Engineer: A tryptophan sits in a helix at this site, with an arginine just before it and another a turn later. The target is a FixJ family two-component response regulator from Amorphus, possibly a single domain, and the binder is a nanobody, numbered sequentially.

Target: MTIHILEDDTSVLDALRVLVELDGVRPAVHRSAESFFRSPPPDRDDLVIVDVELPGIGGVAVIRWLRRLQAPPRIVAISAQSEHYLSRVFKREPMPLMLQKPLREDALAAVFEDGRLGREGHDAPLPDGSGPGRPDGM

Starting nanobody: QVQLVESGGGLVQAGGSLRLSCAASGSSIDDYIMGWYRQAPGKERELVAAIYAARGGRYYADSVKGRFTISRDNAKNTVYLQMNSLKPEDTAVYYCAAESLYTDDDYWGQGTQVTVSS

Co-folded model of the target and the binder:
């Protein structure tokens, strides 16, 4: 299992990387969505922590694409933005589990623990065998 | 505005190979995730393979890993799907898609039929 972290702020990214490593999990860190997409995609057992506010390709686009996979990884979004802002940028895309910045260590520990205990909570928007972006608007 | 035209489909015996091509026009595919989807009769359309950049990460559905290879040639504005060790279960209409990461706009080809006989 790998925890992928997409965060452009190096201080936040480094703090998350350390917490992941202290939890005994391999981190994969990216300062941009572009770097993430150039790397091998996550496995179904992986966790992706993504900042909604990334420069260039935004975090919502990453989430939307990950949900098109047949076996999406678990997704957690992080943001400093208000709920009103987040509702506008997500539009019709269901919000994943959302953590507000500044991040609390106990909230992150809970996310890591759920992933290790085999909790079967994947982001629920993608049913088995179907992908988003079907040509007929499916 | 990207227009996509698939080619290379056809009838092939099980165990055989086909190479699909997706020629794009109108705009460069550089900023798109290029994907191959398929839809068998009576089934939902499914993502089979995707590629972000010519040397970027590649996604494959579990059912095709090790048998299918996606590639892109940005100079030719074209995406390929090499399909080896074909099975009757691979029979479907295959669609090329260009999925924007910066907007909500997705572009789709008309599809090419692949039929694998036993």
């Amino acid at each position: 299992m790998t925890i992928h972290i997409l965060e452009d702020d190096t201080s936040v990214l480094d703090a998350l990387r350390v917490l992941v490593e202290l939890d005994g999990v391999r981190p994969a860190v990216h300062r941009s969505a572009e770097s993430f997409f150039r790397s091998p995609p996550p496995d179904r057992d992986d966790l992706v922590i993504v900042d909604v506010e990334l420069p260039g390709i935004g975090g919502v686009a990453v989430i939307r694409w990950l949900r098109r996979l047949q076996a999406p990884p678990r997704i957690v979004a992080i943001s400093a933005q208000s709920e009103h802002y987040l509702s506008r940028v997500f539009k019709r895309e269901p919000m994943p589990l959302m953590l507000q910045k500044p991040l609390r260590e106990d909230a992150l520990a809970a996310v890591f623990e759920d992933g290790r205990l085999g909790r079967e909570g994947h982001d629920a928007p993608l049913p088995d065998g179907s992908g988003p972006g079907r040509p007929d608007g499916m | 505005q990207v227009q996509l035209v698939e080619s290379g489909g056809g009838l092939v015996q099980a165990g055989g190979s086909l190479r699909l091509s997706c020629a794009a026009s109108g705009s460069s595919i550089d900023d798109y995730i290029m994907g191959w989807y398929r839809q068998a009769p009576g089934k939902e359309r499914e993502l089979v393979a995707a590629i972000y950049a010519a040397r970027g990460g590649r996604y494959y559905a579990d059912s095709v890993k090790g048998r299918f290879t996606i590639s892109r040639d940005n100079a030719k504005n074209t995406v390929y799907l090499q399909m080896n060790s074909l099975k009757p279960e691979d029979t479907a209409v295959y669609y090329c898609a260009a999925e924007s990461l910066y907007t909500d706009d997705d572009y789709w080809g008309q599809g090419t039929q692949v039929t694998v006989s036993s």

Analyst: That tryptophan is the target's W65, between R64 and R68. Every structure and outcome here is computed, with no experimental check.

Engineer: Would the nanobody bind better or worse after I33T and G56R?

Analyst: Far worse, the predictions say, with no reliable pose. In CDR1, I33 rests against target F37 and W65, rings that probably suit threonine less. Binder G56, in CDR2, only grazes target F37 and R38, and arginine there could add crowding or repulsion.

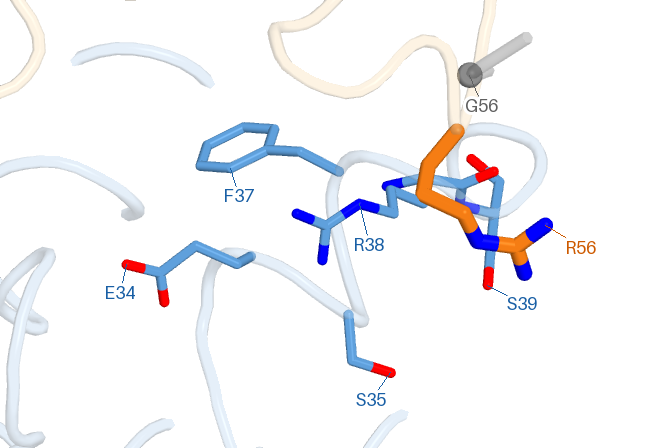
G56R overlaid on the earlier pose near target F37 and R38, with the old side chain gray, the new orange and the target blue. The close-ups each come from a single predicted structure, whose polar contacts are dashed; the text follows the consensus of the predictions, so the two can differ.

Engineer: After G56S and Y102I, does it bind more or less avidly?

Analyst: Much less avidly, by prediction; no convincing complex forms. Y102, in CDR3, hydrogen-bonds to target E34 and lies against target G56 and I57. Isoleucine lacks the hydroxyl and ring, though the serine may also contribute.

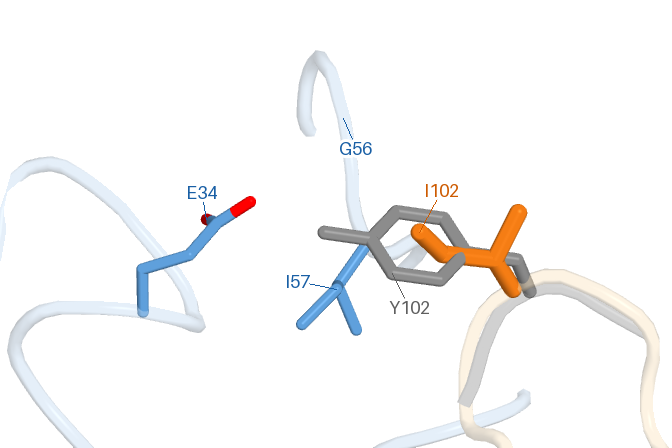
Y102I with target E34, G56 and I57.

Engineer: Judge the Y59W and L101G variant: does binding drop?

Analyst: Yes, predicted binding drops steeply, and the pose is uncertain. CDR2's Y59 touches target L69 and hydrogen-bonds to the Q70 backbone, while CDR3's L101 covers target F37 and I57. Tryptophan changes the bonding geometry, and glycine removes a hydrophobic side chain.

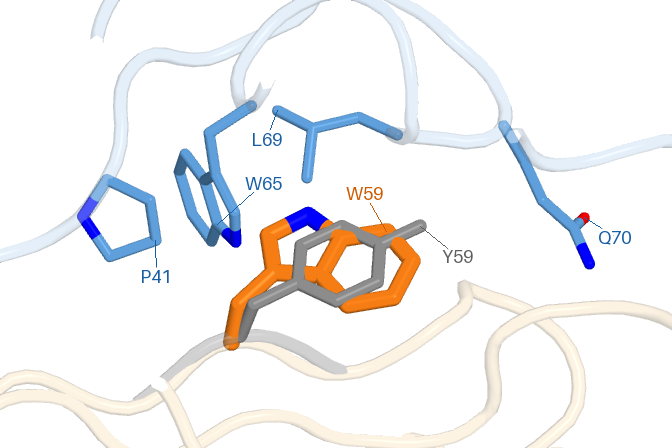
Y59W overlaid on the earlier pose near target P41, W65, L69 and Q70.

Engineer: Are Y52H and R55W, both in CDR2, likely to strengthen binding?

Analyst: No, they probably weaken it greatly, leaving no dependable pose. Y52 leans on target F37 and R38, which a smaller, more polar histidine may cover poorly. Binder R55 only brushes R38, so its contacts say little about the tryptophan.

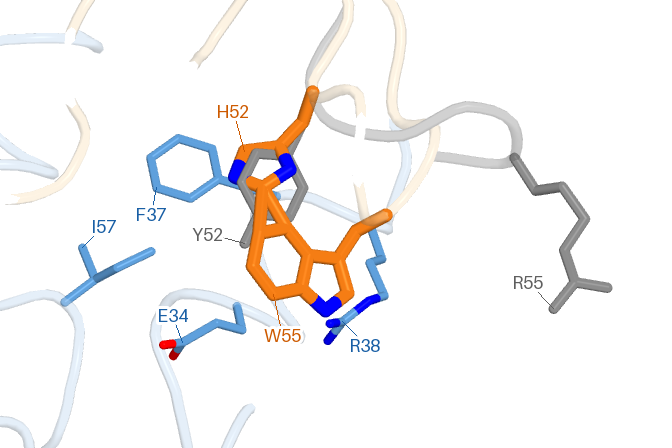
R55W and Y52H overlaid on the earlier pose near target E34, F37, R38 and I57.

Engineer: Any binding benefit from G56Y and Y102H?

Analyst: None. They're a large predicted liability, again without a trustworthy pose. Histidine may not match tyrosine's reach toward target E34, or the binder's loop may need glycine's flexibility at 56. The pairing leaves both possibilities open.

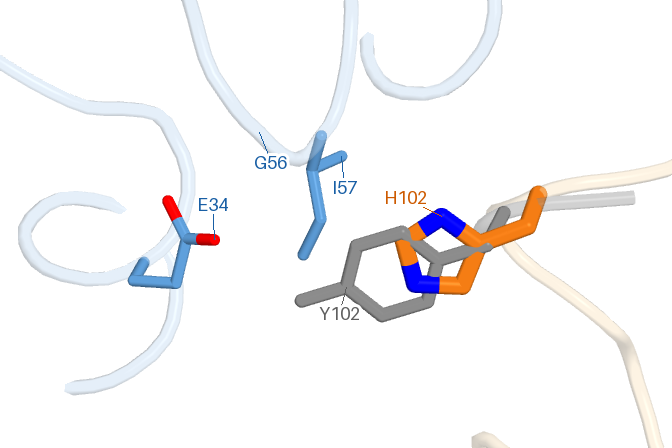
Y102H with target E34, G56 and I57.

Engineer: Better or worse after G56H and D106A?

Analyst: Worse, in the model. H56 merely skims target R38, S39 and P40, while alanine forfeits CDR3's salt bridge from D106 to target R68. Binder G57 also loses its backbone bond to target F37, and D104 its bridge to target K91.

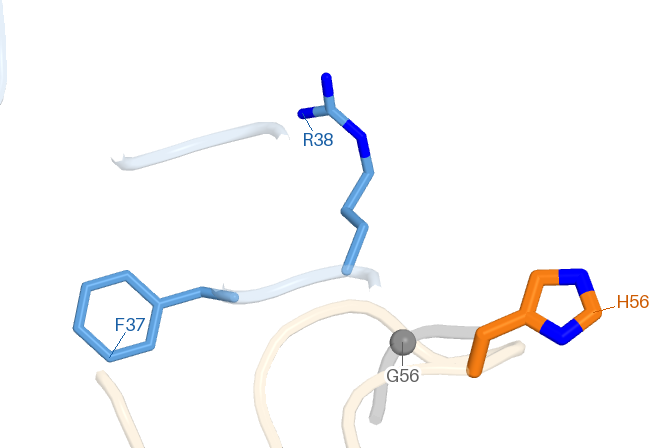
G56H with target F37 and R38.

Engineer: More or less avid with R55G and R58P?

Analyst: More avid, by prediction, so this candidate becomes the working design. G55 gives up a faint contact with target R38, and P58 grazes target P41 as arginine did. Binder Y52 now meets target E34, although the same F37 bond and K91 bridge disappear. The contacts don't explain the gain well; shedding positive charge near an arginine-rich site may help.

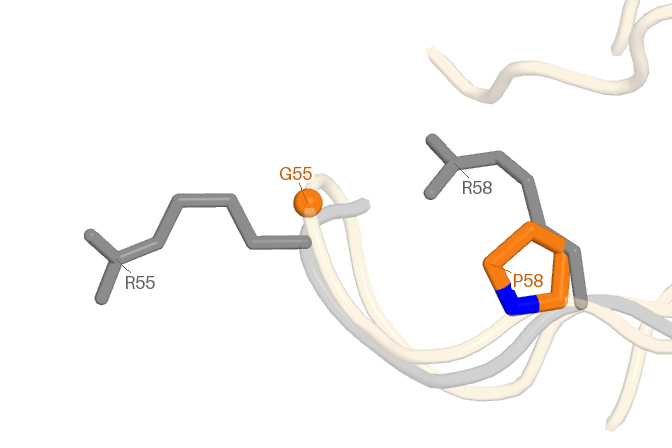
R58P and R55G, with no target residue near enough to draw.

Engineer: Does binding drop with I33P and A50P?

Analyst: Yes, it is expected to drop sharply, and no credible pose remains. I33 contacts target F37 and W65, and CDR2's A50 is just within reach of W65. Prolines remove backbone hydrogen-bond donors and could distort the strands supporting this surface.

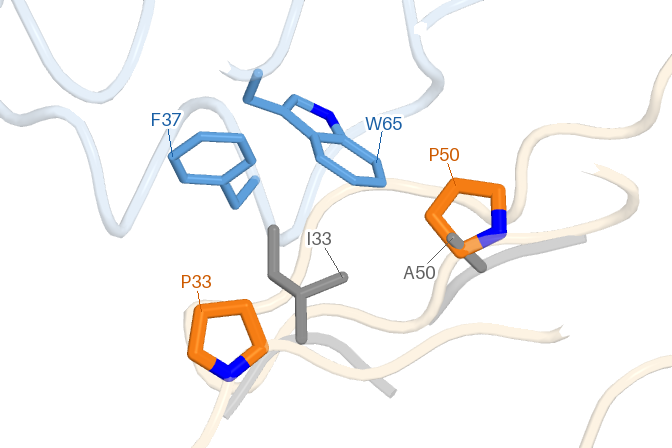
I33P and A50P overlaid on the earlier pose near target F37 and W65.

Engineer: Are L101R and D106N likely to strengthen it?

Analyst: No, they probably weaken it severely, and the pose is unresolved. Arginine brings charge to the hydrophobic spot by target F37 and I57, while asparagine removes the charge that pairs with target R68. Either could be responsible.

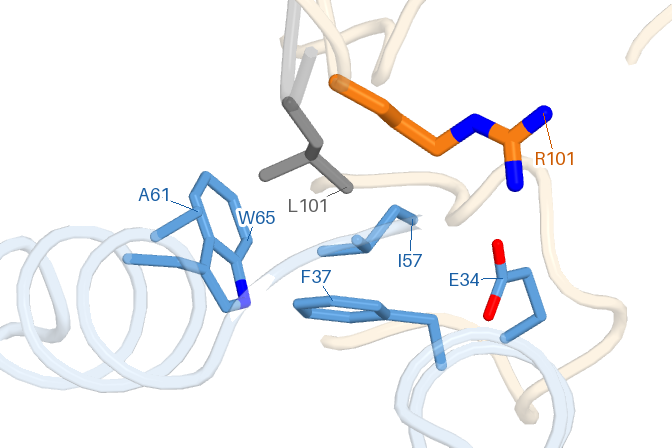
L101R overlaid on the earlier pose near target F37, I57, A61 and W65.

Engineer: Any benefit from G57S and D104L?

Analyst: Yes, a predicted benefit, and both enter the working design. Binder S57 keeps glycine's backbone bond to target R38 and adds contact with S39 and P40. In CDR3, L104 trades a salt bridge to target R64 for packing against that arginine and target A61, plus a hydrogen bond from its own backbone. Binder D106 picks up the R64 bridge, and L101 reaches target A61. The helix apparently welcomes nonpolar cover while its charge still has a partner.

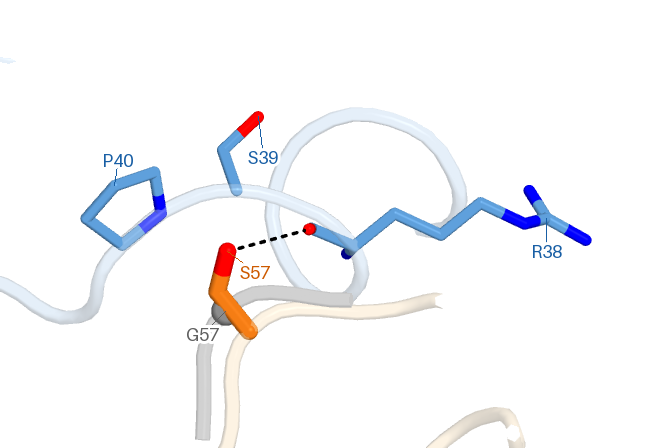
G57S with target R38, S39 and P40.

Engineer: Would it bind better or worse after Y52L and P58R?

Analyst: Worse, the model suggests. Y52 spans target E34, F37, R38 and I57, whereas leucine keeps only F37 and picks up W65. Binder S57 shifts its backbone bond to F37 and loses its packing on target S39 and P40. Position 58 barely reaches the target either way, so I suspect the missing ring.

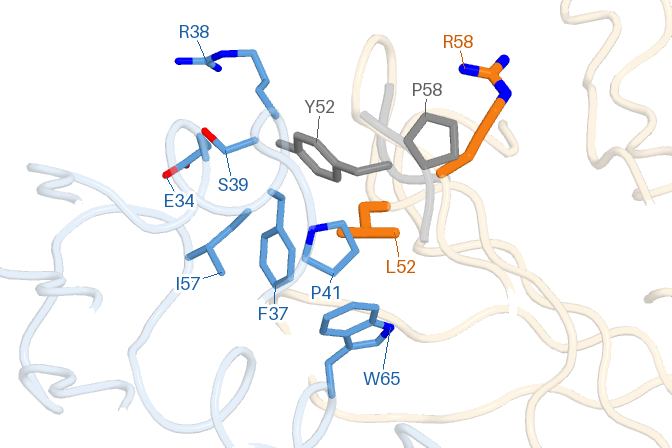
Y52L and P58R with target E34, F37, R38, P41, I57 and W65.

Engineer: After Y59P and L104N, is it more or less avid?

Analyst: Much less avid, as modelled. Proline still touches target P41, W65 and L69 but loses the bond to Q70's backbone, and framework E46 lets go of Q70 too. N104 adds a hydrogen bond to target R64, yet both it and L101 lose target A61. New polar contacts evidently don't compensate.

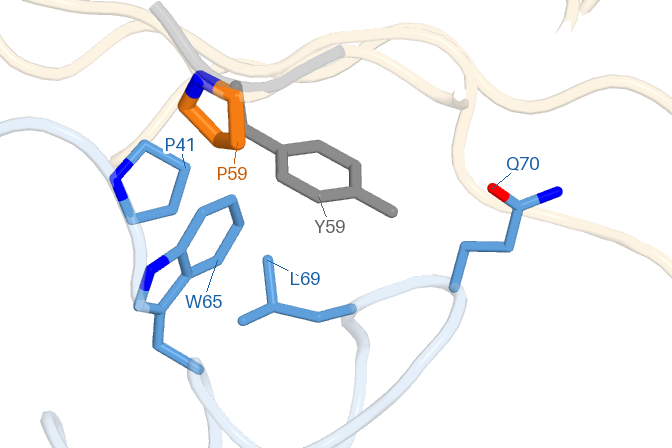
Y59P with target P41, W65, L69 and Q70.

Engineer: Judge E99M with S100G, in CDR3: does binding drop?

Analyst: No, predicted binding climbs, and the working design takes both. M99 gives up glutamate's salt bridge to target R68 but lies across R64, W65 and R68. G100 makes a backbone hydrogen bond to R64, where serine had no lasting contact. Framework L47 gains R68, while L101 loses target A61. Flexible methionine plausibly suits the tryptophan ring and the arginines' hydrocarbon stems, though the credit can't be divided.

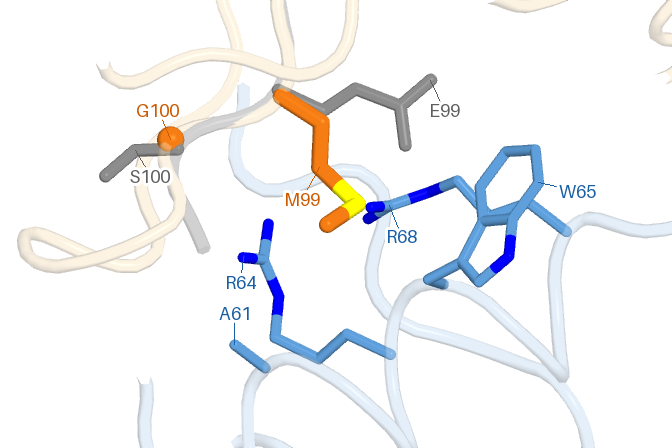
E99M and S100G near target A61, R64, W65 and R68, with the old binder overlaid on the new pose.

Engineer: Are A50W and M99W likely to strengthen binding?

Analyst: No, they probably weaken it greatly. W50 extends from target W65 to L69, but W99 retains only R68. The nanobody shifts, losing contacts that include Y59's bond to target Q70. The added rings look too bulky together.

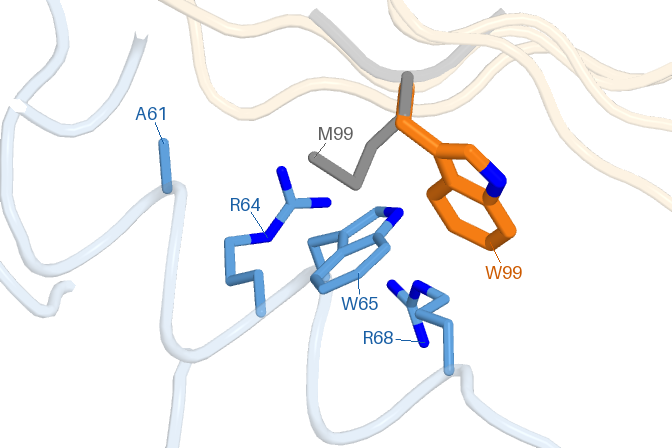
M99W with target A61, R64, W65 and R68.

Engineer: Any benefit from L101Q and L104T?

Analyst: None; the predicted cost is large, with no settled pose. These leucines cover target F37, I57, V60 and A61, a hydrophobic patch that polar replacements probably serve poorly.

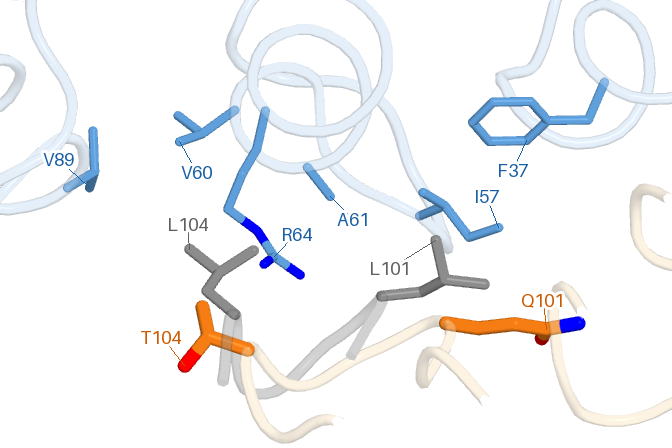
L104T and L101Q with target F37, I57, V60, A61 and R64.

Engineer: Better or worse after S57D and L101V?

Analyst: Neither; predicted binding is similar, and the working design stays. Binder D57 keeps serine's contacts. V101 holds target I57 but loses F37, M99 and G100 lose target R64, and binder A53 gains target R38. A smaller hydrophobic residue seems tolerable at 101, at least in this pairing.

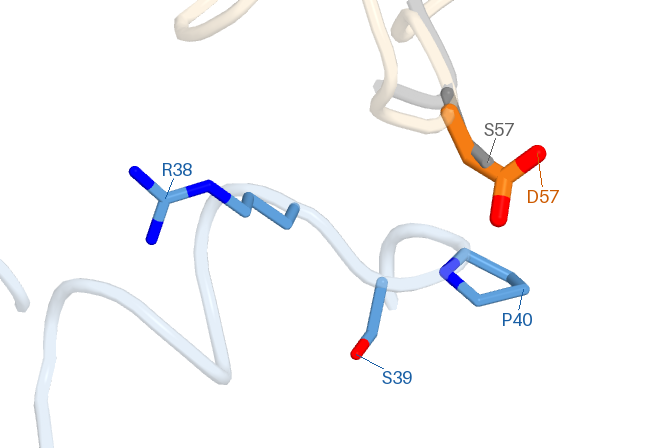
S57D with target R38, S39 and P40.

Engineer: More or less avid after S57G and P58R?

Analyst: Apparently neither; computed binding looks unchanged, so neither edit is kept. Glycine loses the backbone bond to target R38 and the packing on S39 and P40, while R58 still just grazes P41. This hints that D104L and R55G drive their earlier gains, though neither is tested alone.

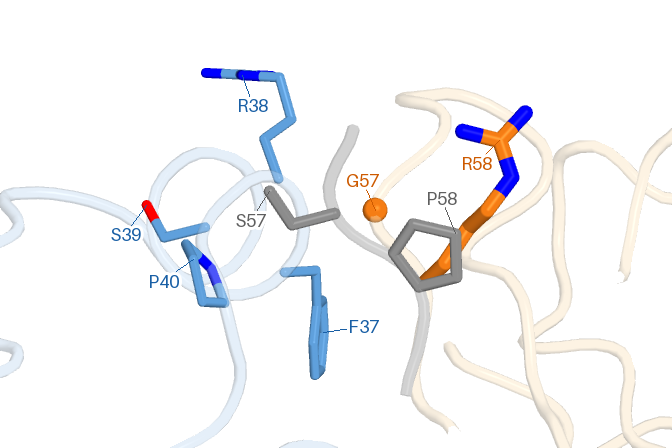
S57G and P58R with target F37, R38, S39 and P40.

Engineer: Which design comes out best overall?

Analyst: The one carrying R55G, G57S, R58P, E99M, S100G and D104L. It is predicted to bind far better than the start, with a confidently modelled interface.

Final nanobody: QVQLVESGGGLVQAGGSLRLSCAASGSSIDDYIMGWYRQAPGKERELVAAIYAAGGSPYYADSVKGRFTISRDNAKNTVYLQMNSLKPEDTAVYYCAAMGLYTLDDYWGQGTQVTVSS

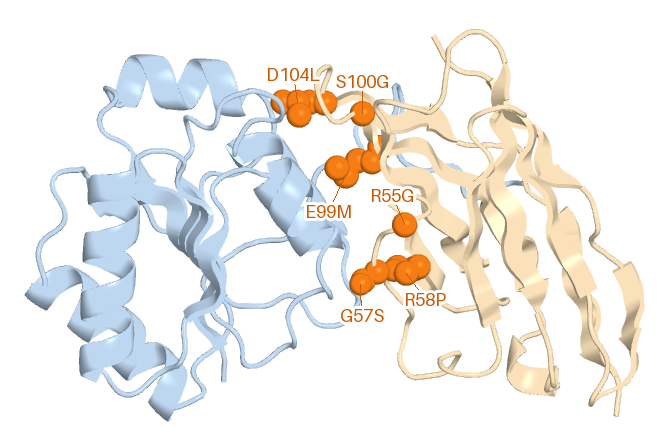
The final complex, target pale blue and binder pale orange, with side chains that differ from the start as orange spheres.

Engineer: What does this target want from a binder?

Analyst: The predictions favor hydrophobic cover over target F37, I57, A61 and W65 and along the stems of R64 and R68. The binder supplies it through I33, flexible M99 and aliphatic side chains at 101 and 104. Glycine at 100 accompanies a backbone bond to R64, and an acid at 106 pairs with both arginines. Tyrosines are favored at 52, 59 and 102, with a small residue at 50 and glycine at 56, while 57 and 58 look more forgiving.

Since all edits come in pairs, the warnings are inferences: avoid polar residues at 33, 101 and 104, prolines at 33, 50 and 59, tryptophans together at 50 and 99, and removing the charge at 106.